Sequence changes in a minibinder against a Lactobacillales acetyltransferase

The target was an acetyltransferase from Lactobacillales.

Target sequence: MFLIKKLENPTQEEINCILDIWLNSNIEAHSFIPKDYWLNNYDDVKSALPKAELLVSYDLETITGFLGLIDGYIAGIFVKSKYRSLGIGSKLLDTAREHNNKLVLNVYSKNLKAIEFYSNNGFKKVKESIDLETNEPEYQFIWTKK

Starting binder: RRFPRSSLIRLLQKIFERLFNRPFSESSLESFLDYVESTRDDGGSNSPAYKFLEKLESADPDDDEDDEEGEELLEAAARAAIRFILRKMAARR

Modelled complex:
Amino acid sequence: MFLIKKLENPTQEEINCILDIWLNSNIEAHSFIPKDYWLNNYDDVKSALPKAELLVSYDLETITGFLGLIDGYIAGIFVKSKYRSLGIGSKLLDTAREHNNKLVLNVYSKNLKAIEFYSNNGFKKVKESIDLETNEPEYQFIWTKK
Amino acid sequence: RRFPRSSLIRLLQKIFERLFNRPFSESSLESFLDYVESTRDDGGSNSPAYKFLEKLESADPDDDEDDEEGEELLEAAARAAIRFILRKMAARR
């Protein structure tokens, strides 16, 4: 039983917890990118995270995952490994859809699990490009409410 | 006329520092500019980076940044900067 809510005015502890989920998830998912890329960007992401809308999943008082959103752009959906495949990612996404008629994101083409997830959730690939910082191919996906 | 690159980097240093309350390296700001310029071929795009690029190329570098056009350029840069950094989170399931 997971509660999804918008985290307003996050404390520094909450930000750090969310960043740890982000960091560990990316190291796990993106072995084709050196670990140091994520470590070197940690402070940049930390400073920008309060600028995003944060939808957070809880099991009681434990943060289990989150979705970062800004102006219809999904910065990411991340679920702690222990809590994956329990529908949390889809519930976070459904919550984001309640107030947005269009959602956009980018995903590395080698992240096949993420591509499968977004395709199964009604997103369509609209663009292919190269991420200049990592030199990895990425797709832009869009979902539009009918 | 376009902004000289060195002047643009200095402007972006001020914008990023104000937005994020920390200094950013010149290499990070160069990466941001490369990202912005990569959107040039996205004609008709609604991305903040493309909108910033459009305003940047139509701006007169001699104009006072306190007027309405200067304010719009800075706002577009800020939106592009925020999304550029947050894109580094890289959507993951």

All structures and outcomes described here were predicted by a model, and none was tested by experiment.

Candidate 1 introduced M89L/A91G into the starting binder, the initial reference, and predicted affinity rose. In binder helix 4, L89 kept methionine's hydrophobic contacts with target W22, L49, F66 and A75. In the tail that follows, G91 only grazed the target, whereas alanine had rested against its L105 and Y118. Glycine may have freed the tail, but the two effects were not separated. This became the reference.

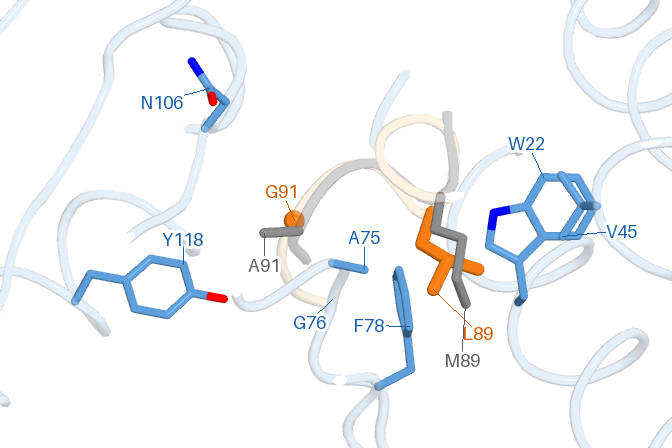
M89L/A91G near target W22, A75, F78 and Y118, with old side chains gray, new ones orange and target residues blue. Here and below, any dashes link polar atoms that lie close in one sampled model; the text follows the consensus of the predictions, so the two can differ.

Candidate 2, R93F, lowered predicted affinity. The binder's terminal residue gained contacts with target I77, V79, G89 and F117 but lost its main-chain hydrogen bond to I77. In this background, the added packing apparently did not repay that loss.

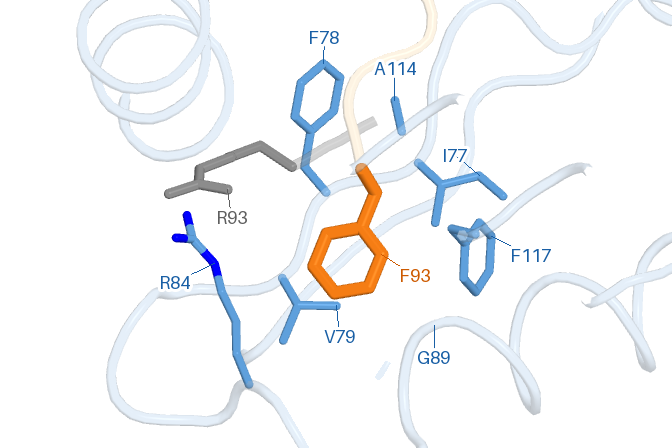
R93F beside target I77, V79, G89 and F117.

With R92G, candidate 3 was more likely to bind, by the model, and became the reference. The tail arginine had only brushed the target, whereas glycine hydrogen-bonded through its backbone to target N111. Binder R87 also gained a hydrogen bond to target N106, though it lost a salt bridge to D131. Removing a bulky, poorly engaged side chain probably helped the tail settle.

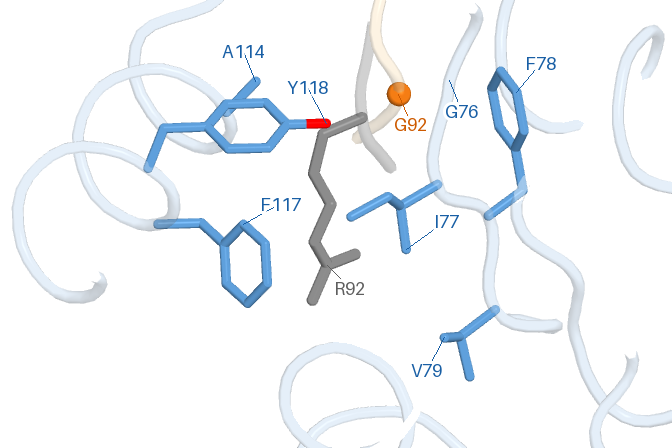
R92G near target I77, F78, A114 and Y118.

Candidate 4 carried R22Y, and predicted affinity fell sharply. This loop arginine had lain against target D43 and S47 and formed a salt bridge with D44. Tyrosine cannot supply that charge, a plausible cause, but the model could not place the variant reliably.

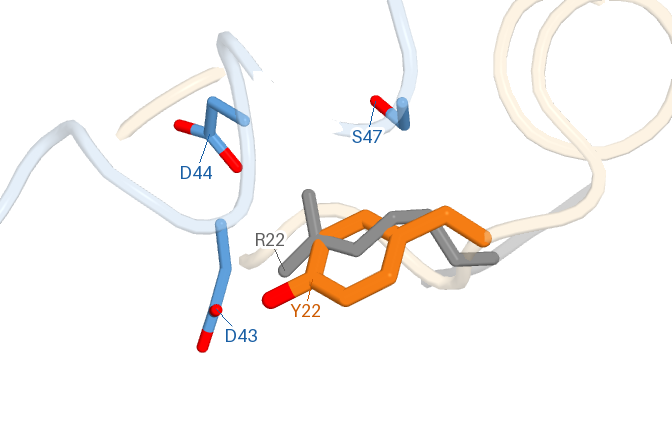
R22Y with target D43, D44 and S47.

Candidate 5, R2K/F24W, was less likely to bind, by the model. Binder position 2 made no lasting target contact with either residue. In the loop, W24 met target D44 as phenylalanine had, while binder L86 and L89 lost contact with target A52 and L49, respectively. The larger ring may have disturbed the seating of helix 4.

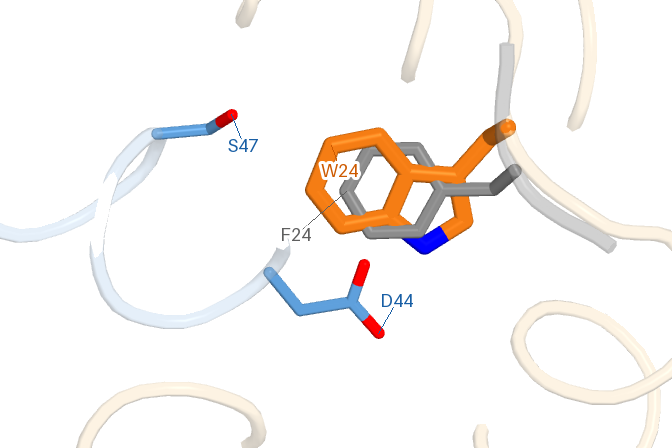
F24W beside target D44 and S47.

In candidate 6, F20M/F24M/S31N/R83T caused a large fall in predicted affinity. F20, in binder helix 1, had covered target S47, A48 and K51, but methionine met only D44. Binder M24 disengaged, N31 in helix 2 scarcely reached target E133, and T83 stayed against target Y73. Losing both aromatic rings may have mattered, although no change was isolated.

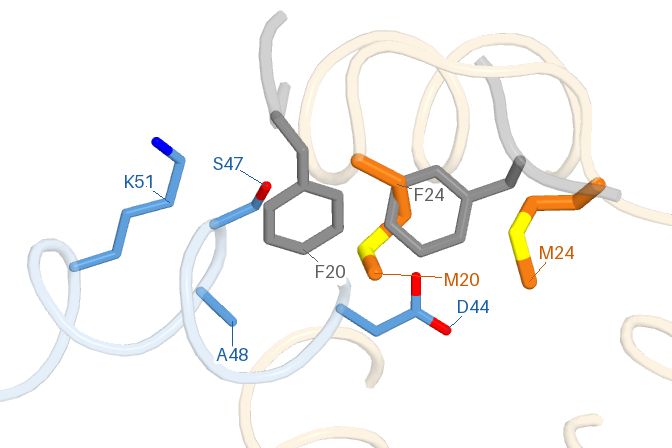
F20M/F24M near target D44, S47, A48 and K51.

Candidate 7, L89D/R93Y, was much less likely to bind, by the model. The pose shifted, and binder D89 left the pocket lined by target W22, L49, F66, A75 and F78 to hydrogen-bond with H30 and Y118. Binder Y93 gained nonpolar contacts but lost arginine's salt bridge to target E28 and backbone bond to I77. A carboxylate's poor fit to a hydrophobic pocket was a likely contributor.

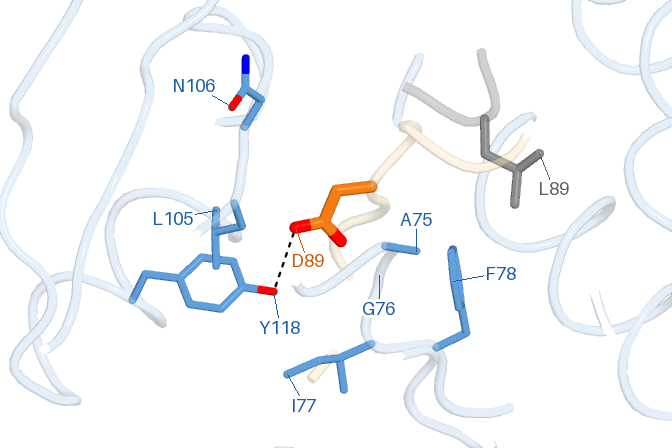
L89D near target G76, F78 and Y118, with the old binder overlaid on the new pose.

Candidate 8 combined R22G/R83L/K88E/R93K, and predicted affinity dropped steeply. Binder G22 gave up the salt bridge to target D44, and E88 in helix 4 replaced the one to target E133 with like charges near D131 and E133. The pose moved, bringing binder K93 to target E138, while binder L83 touched target I70 and Y73. A poorer charge match with the acidic surface probably contributed.

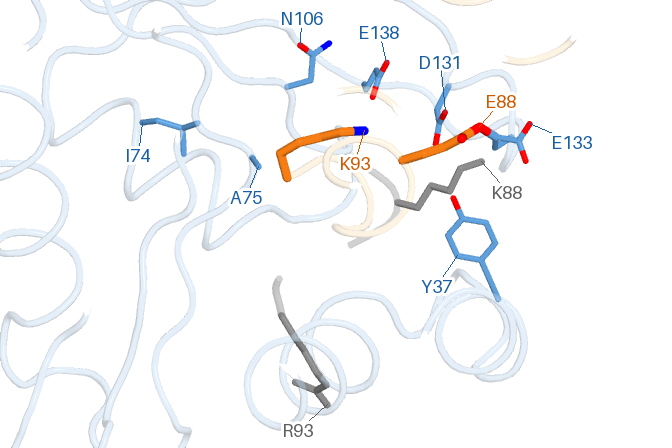
K88E/R93K near target Y37, N106, E133 and E138, with the old binder overlaid on the new pose.

Candidate 9, R22K/F24S/I85L/R93Q, greatly reduced predicted affinity. Binder K22 preserved the salt bridge to target D44 but not the packing against D43 and S47. Binder S24 lost contact, L85 no longer reached target V45, and Q93 merely skimmed target I77 and F78. Several small losses may have added up.

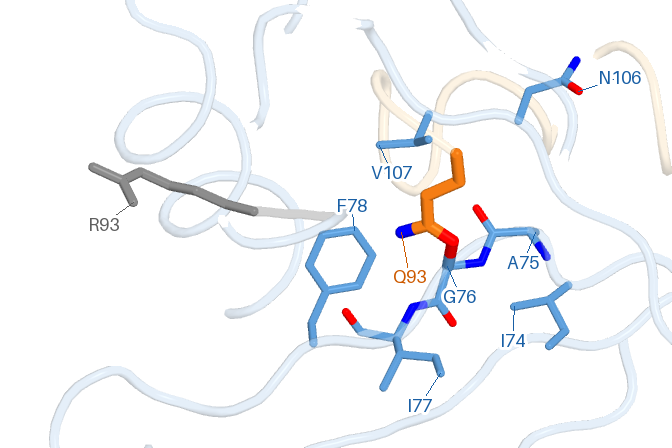
R93Q near target I77 and F78, with the old binder overlaid on the new pose.

R87W made candidate 10 far less likely to bind, by the model. From helix 4, arginine had leaned on target Y73, hydrogen-bonded to N106 and paired with E138. No dependable pose emerged for the variant, but a bulky, neutral ring presumably suited this acidic patch poorly.

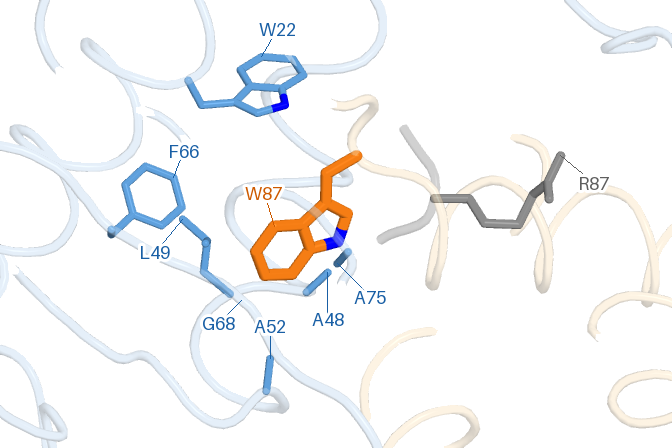
R87W with target W22, L49, F66 and A75.

For candidate 11, L19M/D34T/Y35H/A90K, predicted affinity fell markedly. Binder M19 kept the backbone hydrogen bond to target K51, and the helix 2 changes removed only glancing contacts with target L132. Binder K90 added salt bridges to target D131 and E138, yet its neighbor L89 lost contact with target L49 and F66. The new ion pairs may have come at the expense of pocket packing.

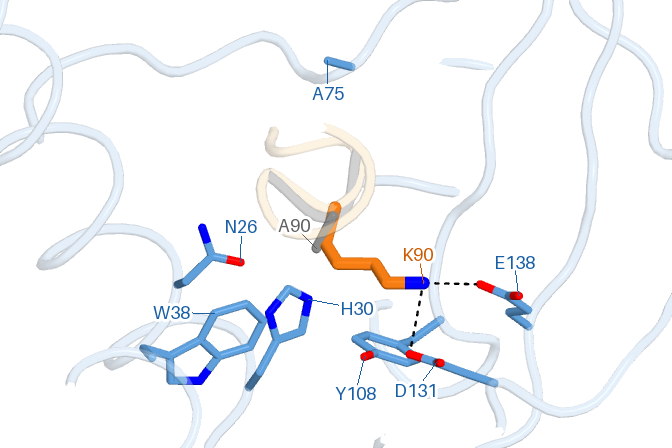
A90K among target W38, Y108, D131 and E138.

Candidate 12, R83P, had much lower predicted affinity. The residue moved from target Y73 to I70, and binder R87 and K88 lost their hydrogen bonds to target N106 and N41, respectively. Proline lacks the amide hydrogen that a helix uses, so it probably distorted helix 4.

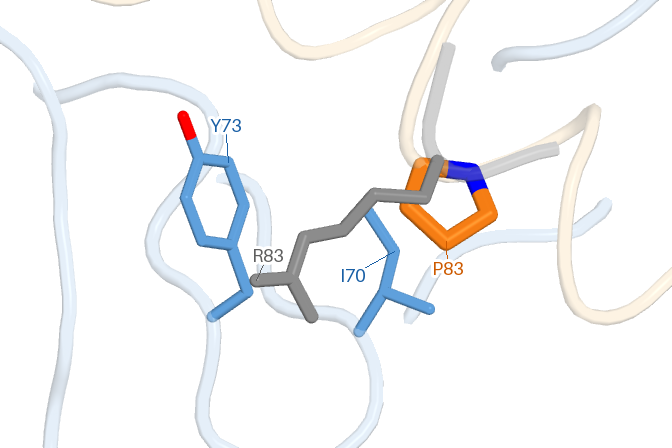
R83P beside target I70 and Y73.

Candidate 13, R83F, left predicted affinity about the same, and the reference was retained. Phenylalanine lay against both target I70 and Y73, while binder L19 and R22 lost contacts elsewhere. The position therefore seemed not to need a positive charge, consistent with a backbone explanation for the proline result.

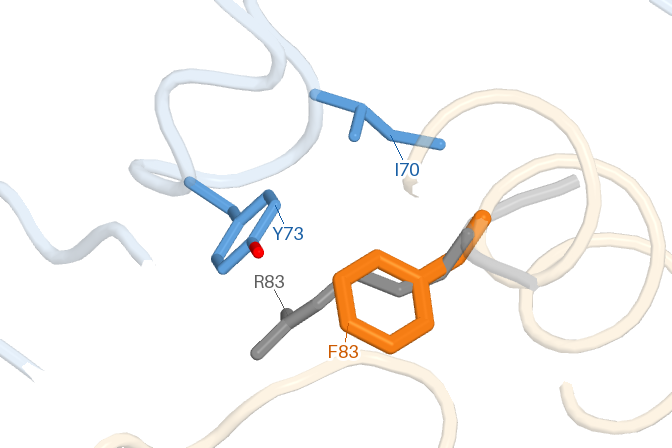
R83F beside target I70 and Y73.

Candidate 14 carried Y35Q/R87W/K88N/L89E and was far less likely to bind, by the model. Its placement was too uncertain to assign contacts. Binder Y35 had been marginal to the interface, but the other changes removed the cations that paired with target E138 and E133 and replaced the pocket leucine with an acid. Any of these could have been costly.

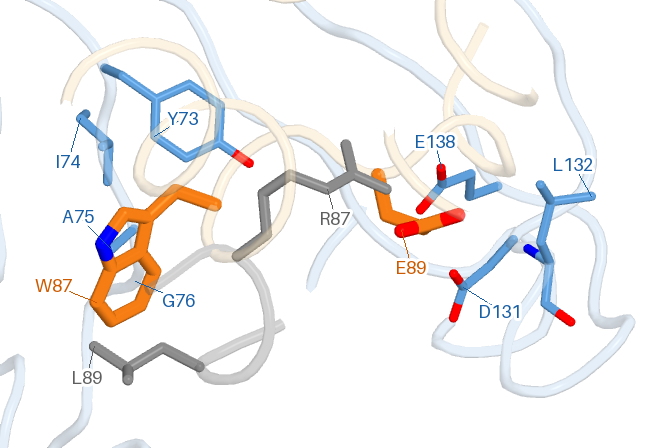
R87W/L89E near target Y73, A75, D131 and E138, with the variant overlaid on the earlier pose.

With L86Y/A90R in candidate 15, predicted affinity fell sharply. Binder L86 had nestled against target A48, L49 and A52; tyrosine left L49 and hydrogen-bonded to the backbone of A48, K51 and A52. Binder R90 formed salt bridges with target D131 and E138, while binder I82 and I85 lost packing. The contacts did not clearly explain so large a fall, though crowding was possible.

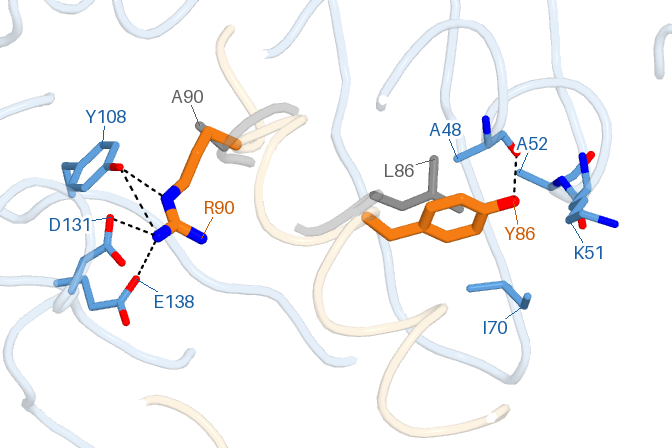
L86Y/A90R near target A48, A52, Y108, D131 and E138.

Candidate 16, L89F, reduced predicted affinity. The ring filled the same pocket and also reached target V45 and G76, but the backbone hydrogen bond to N26 disappeared, as did the hydrogen bond from binder K88 to target N41. The pocket appeared to accept a larger hydrophobe only at some cost to the surrounding geometry.

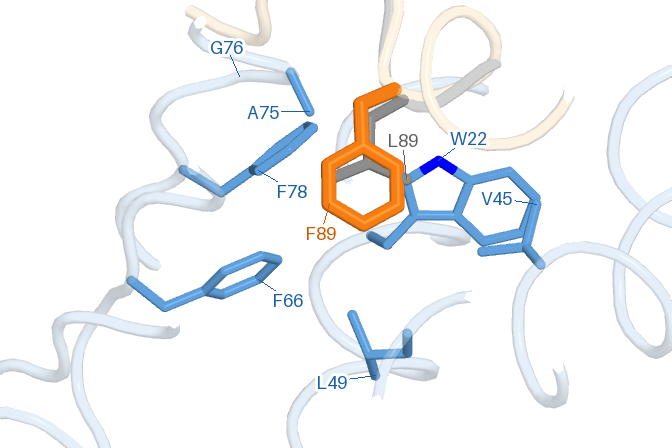
L89F among target W22, V45, L49, F66 and F78.

Candidate 17, I85R, was much less likely to bind, by the model. In helix 4, isoleucine had sat against target D44, V45 and A48. The variant could not be positioned with confidence; a long, charged side chain probably did not fit this close, partly nonpolar contact, despite the nearby acid.

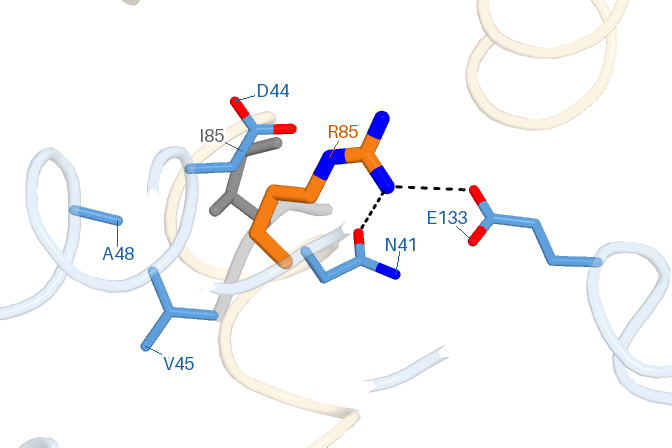
I85R with target D44, V45 and A48.

Candidate 18 combined D42E/I85L/R87K/R93F, and predicted affinity rose, making it the reference. In a binder loop, E42 retained the salt bridge to target K127. Binder L85 kept target D44 and A48, and binder K87 paired with both target D131 and E138. Binder F93 lay against target K113, A114, F117 and Y118, made backbone hydrogen bonds to I77 and R84, and removed a positive charge near R84 and K113. Unlike in candidate 2, the I77 bond survived, perhaps because binder G92 now let the ring sit differently. No single change could be credited.

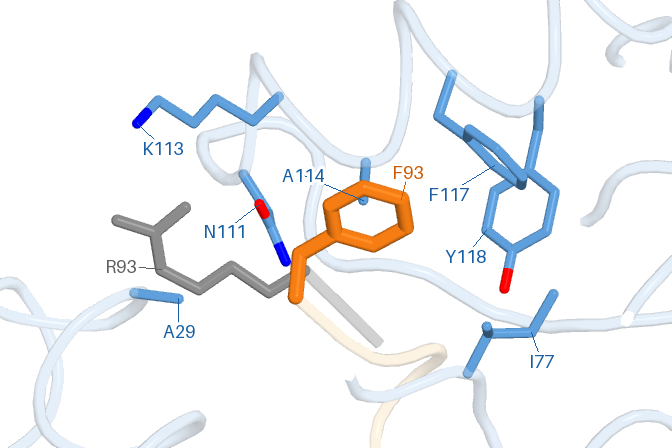
R93F among target I77, K113, A114, F117 and Y118.

In candidate 19, F24W/S45P lowered predicted affinity. Binder loop position 45 had no stable target contact before or after. Binder W24 reached target S47 as well as D44, but binder L19 and F20 lost their hold on target K51 and A48, respectively. As in candidate 5, tryptophan may have been too large, although it was never tried alone.

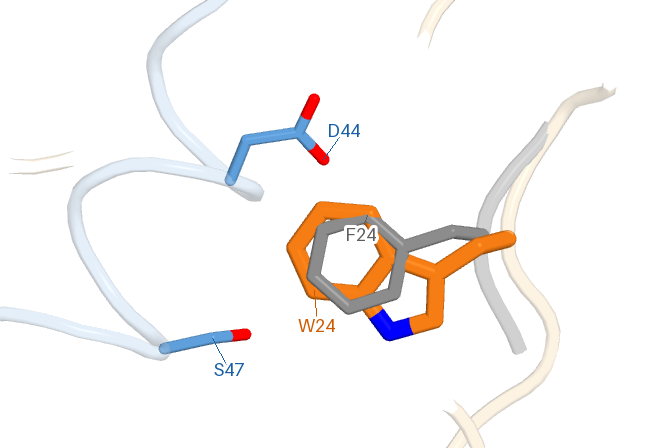
F24W beside target D44 and S47.

The best design was candidate 18, which carried D42E/I85L/R87K/M89L/A91G/R92G/R93F relative to the start. By the model, it was far more likely to bind than the starting binder, and its interface was confidently predicted.

Final binder: RRFPRSSLIRLLQKIFERLFNRPFSESSLESFLDYVESTRDEGGSNSPAYKFLEKLESADPDDDEDDEEGEELLEAAARAAIRFLLKKLAGGF

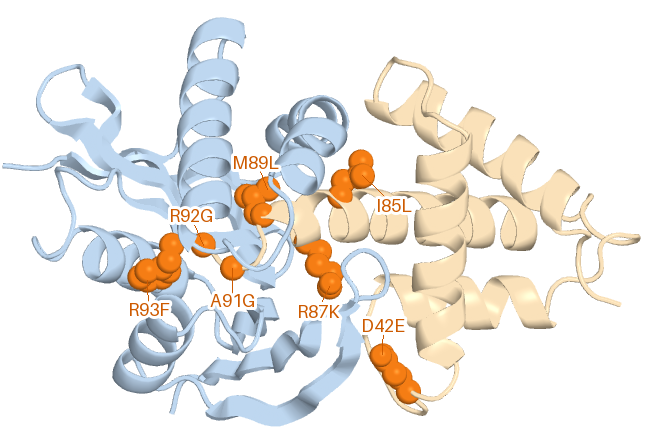
The final complex, with the target pale blue, the binder pale orange and side chains that differ from the start as orange spheres.

Overall, the predictions favored an interface carried by binder helix 4 and its tail. They favored leucine at 89 for the pocket around target W22, L49 and F66, aliphatic residues at 85 and 86, and cations at 87 and 88 facing target D131, E133 and E138. The preferred tail had small residues, A90, G91 and G92, with the glycines hydrogen-bonding through their backbone; in that setting, F93 fitted against target F117 and Y118. Binder F20, R22 and F24 supplied packing and a salt bridge along the target helix from D43 to K51, and position 83 accepted arginine or phenylalanine. The predictions disfavored tyrosine at binder position 22, proline at 83, arginine at 85, tryptophan at 87 and phenylalanine at 89. Acids at 88 or 89, long cations at 90, tyrosine at 86 and tryptophan at 24 also appeared unfavorable, although these were seen only alongside other changes.